Scientist: The target is a type II toxin-antitoxin system PemK/MazF family toxin.

Target sequence: MKYKQGDIVWINFPFTDGSQSKPRPALILSNTRVNDTGDYILVQITSKVRNDGLSLAISVNDYRLSPLLLTSYVRIHRIFTSNEALISSKISAVTDRFTQKVINQLILLLQ

Starting binder: SLDFLLSQFKDNDEIYETVVNRFQYEVFLLLKKYEKEGKDKEFRAIAKKYGKKFEKFEEESDNENLELEELLDEAKKIMEKYLEKIENN

Modelled complex:
């Protein structure tokens, strides 16, 4: 596996016409059981403020590496899968404590 | 027309995400290029200052019609300026 749980990565999608990419930041939630396949389970990161109770702020102390440029949030319900071929690079990483907080919040939405 | 395009931006999260994340991605690429020259901290500070305009625009978007396009133009100028420095050095 190239990336691990707690990494923040750029996911690059082409536009429909293939002329440009749509770089999106995302947090890897999956553990080695998934990651060793070359697939990942991720959750969306955004800098857009929402008031629906589904955003979890990423504080400066939640980062293990340099923080993202803008104040950023995990959109807890915006979970998706992607293959490593769509991941262009690692941006940063969060603490195990923060990763577990996200996972716990996601589980509460599924109960 | 311009008015039509702006009416499409008002409740379209995809446009906001595209512009903001493109800016951050270009800054990320430049930070990687500048790391071994020790210029990455200065560039990050400048980029963060311009990035705060996106945060302020987000808070005021219901009352502002043209600021997103202006912020995009400024971000492009910043990126072009630093890309030019990289190519010349």
């Amino acid at each position: 596996m190239k990336y691990k749980q707690g990494d923040i990565v750029w996911i690059n999608f082409p536009f429909t016409d293939g002329s440009q990419s749509k770089p999106r930041p995302a947090l890897i939630l999956s553990n080695t059981r998934v990651n060793d396949t070359g697939d990942y389970i991720l959750v969306q990161i955004t800098s857009k403020v929402r008031n629906d109770g589904l955003s979890l702020a990423i504080s400066v102390n939640d980062y293990r590496l340099s923080p993202l440029l803008l104040t950023s949030y995990v959109r807890i319900h915006r979970i998706f899968t992607s293959n490593e071929a769509l991941i262009s690079s690692k941006i940063s990483a969060v603490t195990d404590r923060f990763t577990q907080k996200v996972i716990n919040q996601l589980i509460l939405l599924l109960q | 027309s311009l008015d039509f395009l702006l009416s499409q931006f008002k409740d379209n999260d995809e446009i906001y995400e595209t512009v903001v994340n493109r800016f951050q991605y270009e800054v990320f690429l430049l930070l990687k290029k500048y790391e071994k020259e020790g210029k990455d901290k200065e560039f990050r500070a400048i980029a963060k200052k311009y990035g705060k305009k996106f945060e302020k625009f987000e808070e005021e978007s219901d009352n502002e019609n043209l600021e997103l396009e202006e912020l995009l133009d400024e971000a492009k100028k910043i990126m072009e300026k630093y890309l030019e420095k990289i190519e010349n050095n």

All structures and effects on binding here are computed rather than measured, and reflect how a structure prediction model rates the interface.

What happens with the binder mutations p.Thr18Trp in helix 2 and p.Lys48Tyr in helix 3?

Colleague: The modelled interface improves greatly, and this becomes the parent sequence. Trp18 keeps threonine's contact with target Phe15, reaches Lys22 and hydrogen-bonds to the Ser21 backbone. Where lysine only grazes target Leu69, Tyr48 rests against Pro67 and Leu69 and hydrogen-bonds to the Pro67 backbone. Both rings plausibly bury more surface, but their contributions cannot be separated.

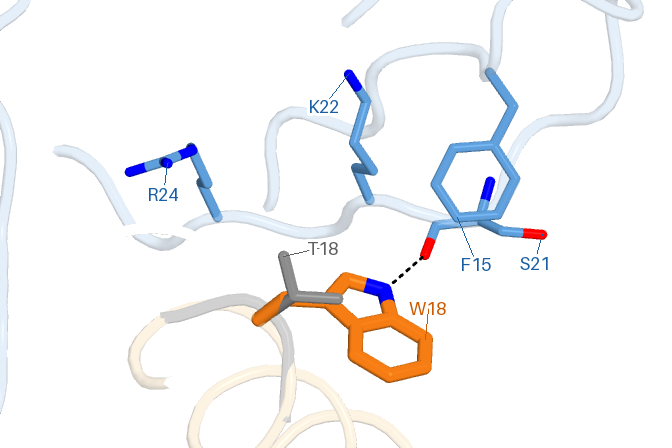
The p.Thr18Trp site, with the old side chain gray, the new one orange, and target Phe15, Ser21, Lys22 and Arg24 blue. Each close-up shows one of several predicted models, with close polar atoms joined by dashes; the text goes by what most predictions agree on, which may be fewer bonds.

Scientist: Building on that, what about p.Asp13Phe and p.Glu14Arg in helix 2?

Colleague: The pair scores far below the parent sequence. Phe13 touches target Lys48 and Arg50 but cannot replace aspartate's salt bridges to them. Glu14 has no stable partner, while Arg14 brings a positive charge near target Arg78. This basic patch probably prefers acidic neighbours.

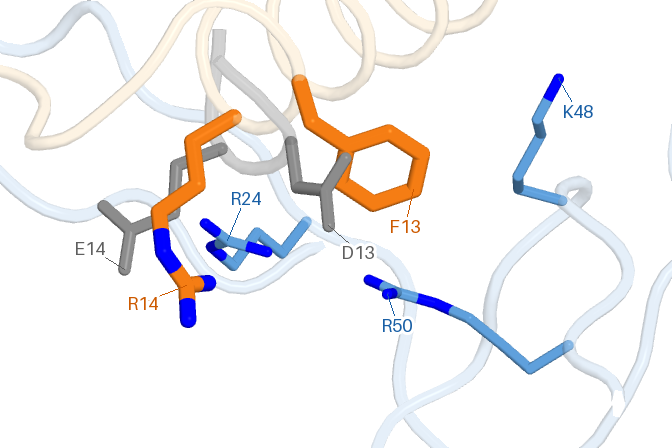
The mutations p.Asp13Phe and p.Glu14Arg, with target Arg24, Lys48 and Arg50.

Scientist: How do p.Tyr48Trp and p.Gly51Ile fare in helix 3?

Colleague: The modelled interface deteriorates. Ile51 packs against target Leu69, which glycine hardly reaches, but Trp48 loses tyrosine's hydrogen bond and packing. Binder Phe23 and Gln24 also lose touch with Leu69, so the added bulk may disturb the fit around that loop.

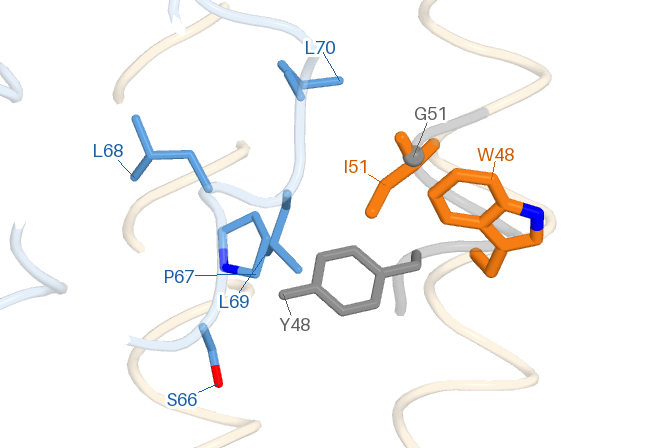
The mutations p.Tyr48Trp and p.Gly51Ile beside target Ser66 through Leu70.

Scientist: And p.Gln24Tyr in helix 2 with p.Gly51Met?

Colleague: That scores far below the parent sequence. Tyr24 keeps glutamine's contacts with target Trp10 and Leu69, trades Leu70 for Leu68, and hydrogen-bonds to the Leu69 backbone. Met51 lies against target Leu69 and Leu70. However, binder Phe23 and Val27 come away from Leu69, suggesting that the new contacts displace existing ones.

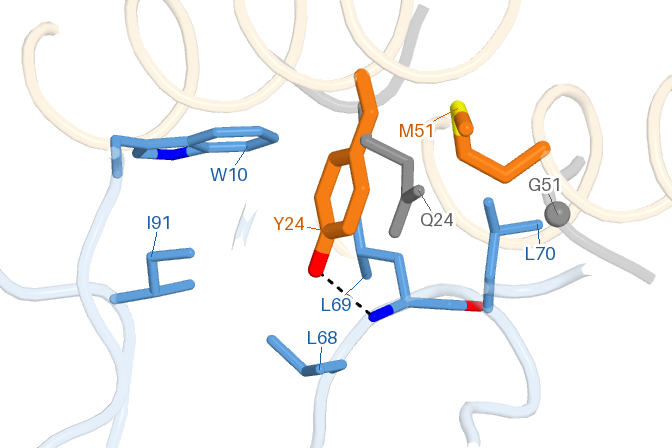
The mutations p.Gln24Tyr and p.Gly51Met, with target Trp10, Leu68, Leu69 and Leu70.

Scientist: What comes of p.Val20Ala and p.Tyr25Phe in helix 2?

Colleague: This round scores above the parent sequence, and both mutations carry forward. Ala20, like valine, only skims target Ser47 and Leu70. Phe25, like tyrosine, sits against target Trp10 and Pro23. These unchanged contacts leave the gain unexplained, though a ring without a hydroxyl may suit that nonpolar surface.

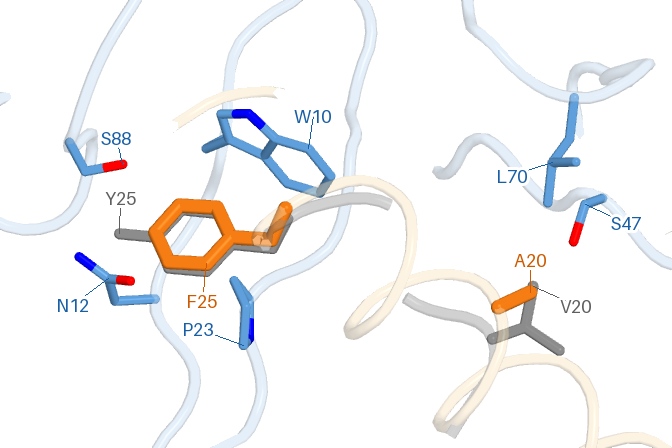
The mutations p.Tyr25Phe and p.Val20Ala, with target Trp10, Pro23, Ser47 and Leu70.

Scientist: What if p.Leu5Met in helix 1 accompanies the reversal p.Phe25Tyr?

Colleague: The modelled interface deteriorates. Residue 5 still touches target Phe15, and residue 25 still meets Trp10 and Pro23, but binder Gln8 loses its packing and backbone hydrogen bond with target Thr16. The result fits a preference for Phe25, although methionine could also be responsible.

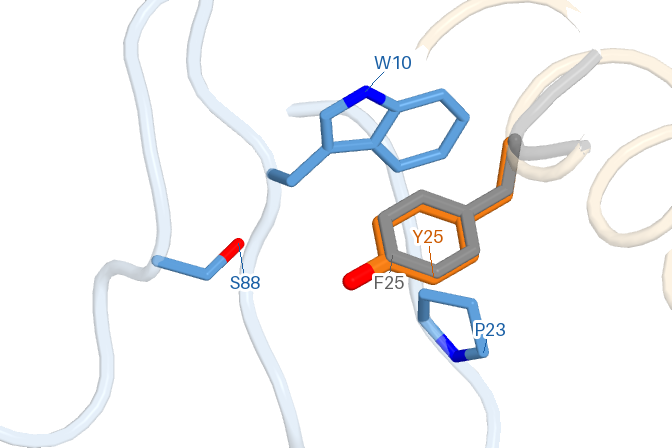
The p.Phe25Tyr site, with target Trp10, Pro23 and Ser88.

Scientist: How about p.Tyr16Trp in helix 2 and p.Ala47Phe in helix 3?

Colleague: They score far below the parent sequence. Tyr16 lies against target Lys48, which tryptophan only brushes, and Phe47 engages target Leu69 no more than alanine does. Binder Asp13 also loses its salt bridge to target Arg50. The larger rings seem to add little packing while unsettling the charged patch.

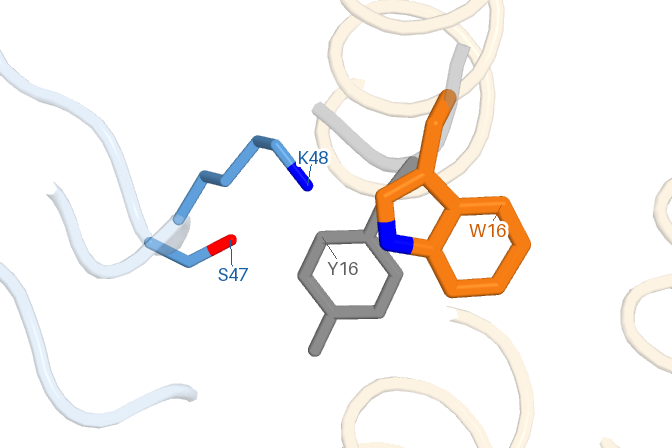
The p.Tyr16Trp site, with target Ser47 and Lys48.

Scientist: What do p.Glu17Tyr in helix 2 and p.Ala47Val do?

Colleague: The modelled interface deteriorates sharply, and the binder cannot be placed reliably. In the parent sequence, Glu17 hydrogen-bonds to target Thr46, lies against Lys48 and forms a salt bridge with Arg50, while Ala47 makes little contact. Losing the carboxylate is a plausible cause, though valine, a poorer helix former, may contribute.

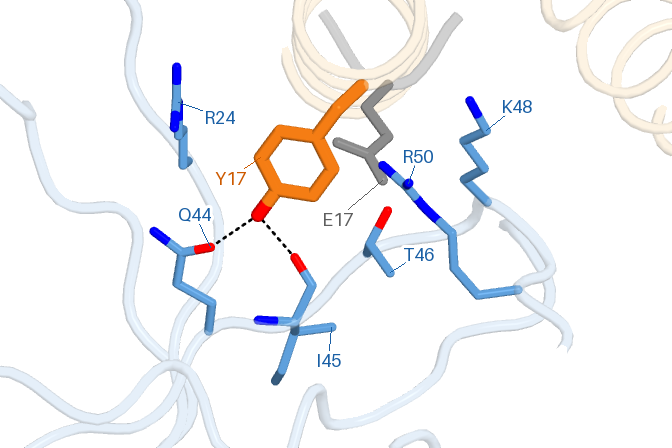
The p.Glu17Tyr site, with target Gln44, Thr46, Lys48 and Arg50.

Scientist: And p.Asp13Glu together with p.Glu17Arg?

Colleague: That scores far below the parent sequence, with no dependable binding geometry. Glu13 keeps its charge but lengthens a side chain that already pairs with target Lys48 and Arg50. Arg17 reverses the charge facing those same residues, so repulsion is a reasonable suspect.

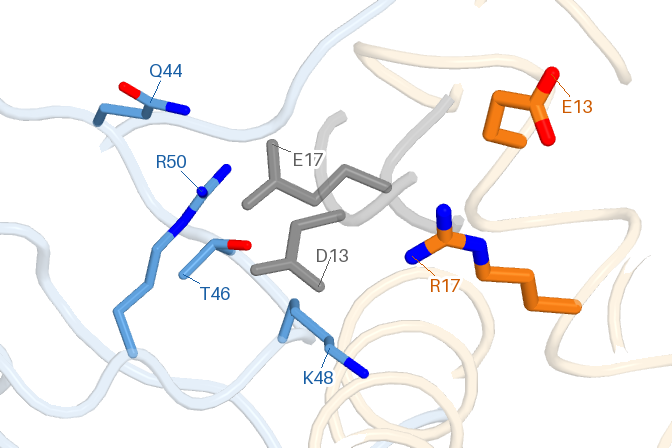
The mutations p.Glu17Arg and p.Asp13Glu, overlaid on the parent sequence's pose, with target Thr46, Lys48 and Arg50.

Scientist: Where does p.Phe4Asn in helix 1 land when paired with p.Ala47Phe?

Colleague: Far below the parent sequence. Phe4 covers target Phe15 and Asp17, whereas the small, polar asparagine finds no lasting contact. Phe47 again only grazes target Leu69. Lost aromatic packing may matter, but Phe47 appears in another large decline, so the blame is uncertain.

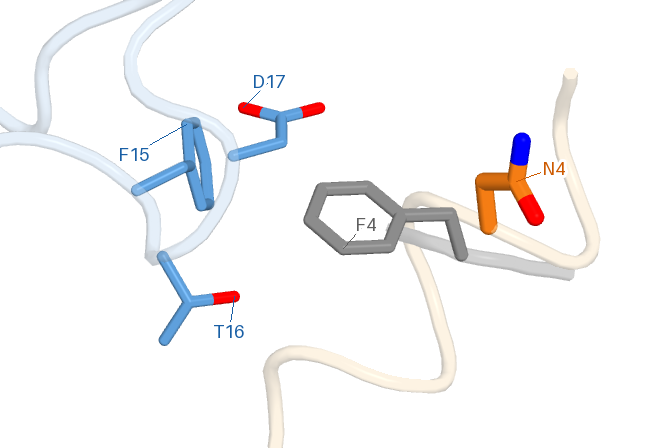
The p.Phe4Asn site, with target Phe15, Thr16 and Asp17.

Scientist: What follows from p.Leu5Pro and p.Tyr16Asp?

Colleague: The modelled interface deteriorates greatly. Asp16 replaces tyrosine's packing against target Lys48 with a salt bridge, but binder Glu17 loses its own contact there. Pro5 gives up leucine's contact with target Phe15 and, lacking a backbone amide hydrogen, may distort helix 1.

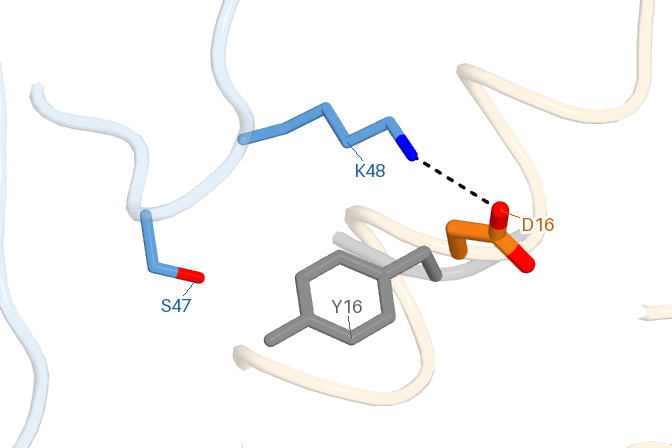
The p.Tyr16Asp site, with target Ser47 and Lys48.

Scientist: How does the round with p.Phe25Leu and, in helix 3, p.Arg44Lys turn out?

Colleague: It scores far below the parent sequence, and its placement is too uncertain to read contacts from. Leucine lacks the flat ring that Phe25 lays against target Trp10 and Pro23. Lysine may not reproduce Arg44's hydrogen bond to target Ser66. Either could matter, however conservative they look.

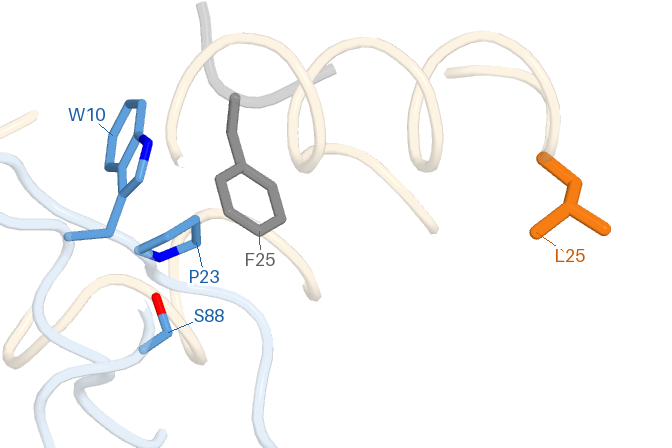
The mutation p.Phe25Leu, overlaid on the parent sequence's pose, with target Trp10, Pro23 and Ser88.

Scientist: What about p.Asn21Asp in helix 2 with p.Tyr48Asp?

Colleague: The pair scores about level with the parent sequence, which stays in place. Asn21 makes only glancing contacts, whereas Asp21 packs against target Arg24 and Pro25 and forms a salt bridge with Arg24. Asp48 loses tyrosine's hold on target Pro67, but binder Arg44 now hydrogen-bonds to the Pro67 and Leu68 backbones. Gains and losses may cancel.

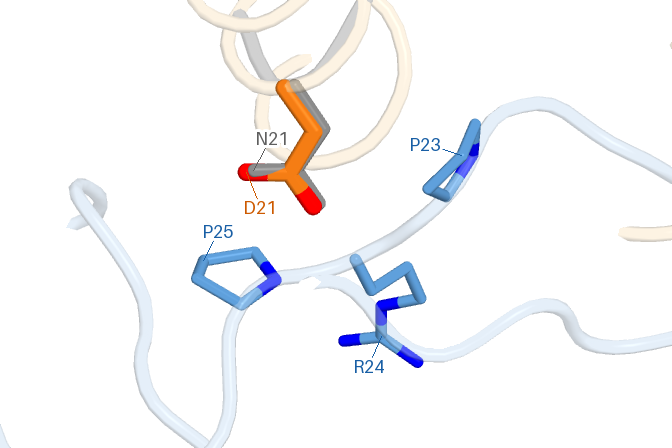
The p.Asn21Asp site, with target Pro23, Arg24 and Pro25.

Scientist: And p.Tyr48Ile with the loop mutation p.Asn63Asp?

Colleague: Here the modelled interface deteriorates steeply. Asp63 turns a faint contact with target Lys48 into a salt bridge. Ile48, however, loses the hydrogen bond to target Pro67 and scarcely reaches Leu69. The added charge pair apparently does not make up for the missing tyrosine.

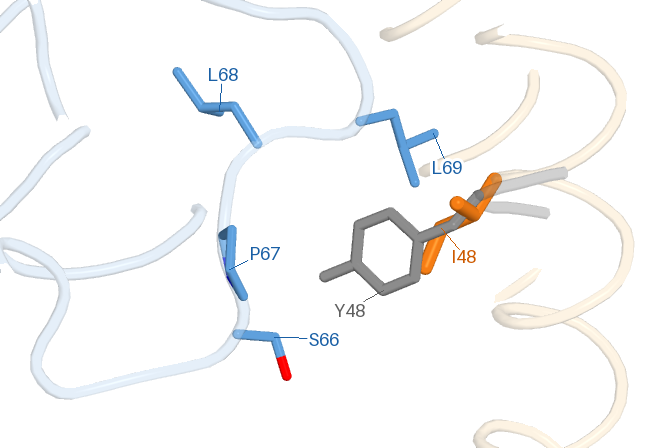
The p.Tyr48Ile site beside target Ser66 through Leu69.

Scientist: What happens with p.Asp11Ile, in a loop, and p.Gly51Leu?

Colleague: They score far below the parent sequence, and no trustworthy arrangement emerges. Isoleucine cannot make Asp11's salt bridge to target Arg50. Leucine adds bulk near target Leu69 and Leu70 and may crowd them, although no replacement of Gly51 appears on its own.

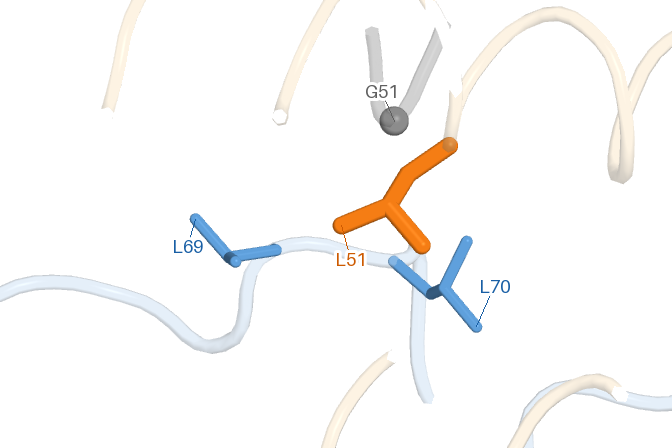
The p.Gly51Leu site, with target Leu69 and Leu70.

Scientist: How do p.Gln8Lys in helix 1 and p.Tyr48Lys compare?

Colleague: The modelled interface deteriorates by a wide margin. Lys8 still touches target Phe15 but loses glutamine's hydrogen bonds to the Thr16 side chain and backbone. Lysine at binder position 48 gives up target Pro67 and only skims Leu69. Both also add positive charge near an already basic surface, which may compound the losses.

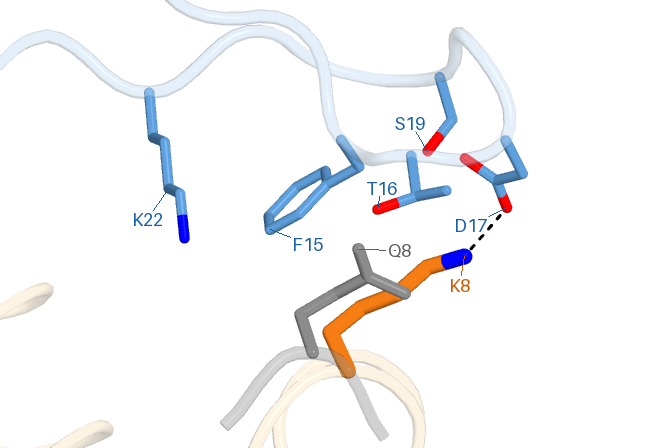
The p.Gln8Lys site, with target Phe15, Thr16, Asp17 and Lys22.

Scientist: Which design comes out best overall?

Colleague: The one from round five, carrying p.Thr18Trp, p.Val20Ala, p.Tyr25Phe and p.Lys48Tyr. It scores far above the starting binder, and its interface is predicted with confidence.

Final binder: SLDFLLSQFKDNDEIYEWVANRFQFEVFLLLKKYEKEGKDKEFRAIAYKYGKKFEKFEEESDNENLELEELLDEAKKIMEKYLEKIENN

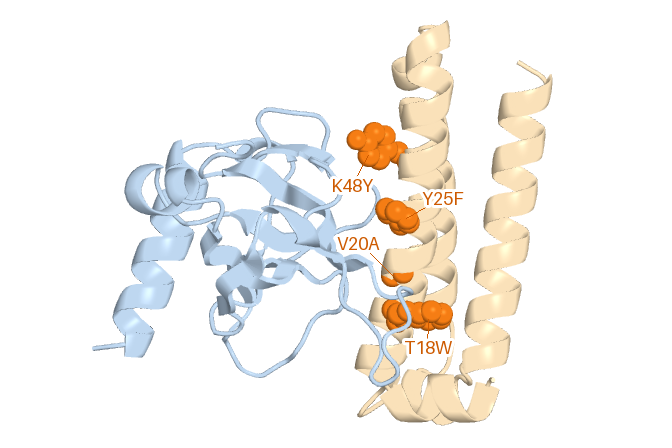
The whole final complex, with the target pale blue, the binder pale orange, and side chains that differ from the start as orange spheres.

Scientist: So what does this target want from a binder?

Colleague: The predictions favor aromatic and nonpolar cover for its hydrophobic patches. Binder Phe4, Leu5 and Trp18 gather around target Phe15, with binder Gln8 hydrogen-bonding to neighbouring Thr16. Binder Phe25 and Phe28 cover the target's strand surface at Trp10, Pro23 and Ile91.

They also favor carboxylates facing target Lys48 and Arg50, supplied by binder Asp11, Asp13, Glu17 and Glu58. Along the target loop from Ser66 to Thr71, binder Gln24, Arg44, Tyr48 and Glu55 combine packing with hydrogen bonds. Tyrosine is preferred at position 48, although aspartate holds level when accompanied by Asp21.

The predictions argue against removing or reversing the charges facing the basic patch, enlarging binder Ala47 or Gly51, dropping the rings at positions 4 and 25, or putting proline in helix 1. Because the mutations come in pairs, each single-position preference remains an inference.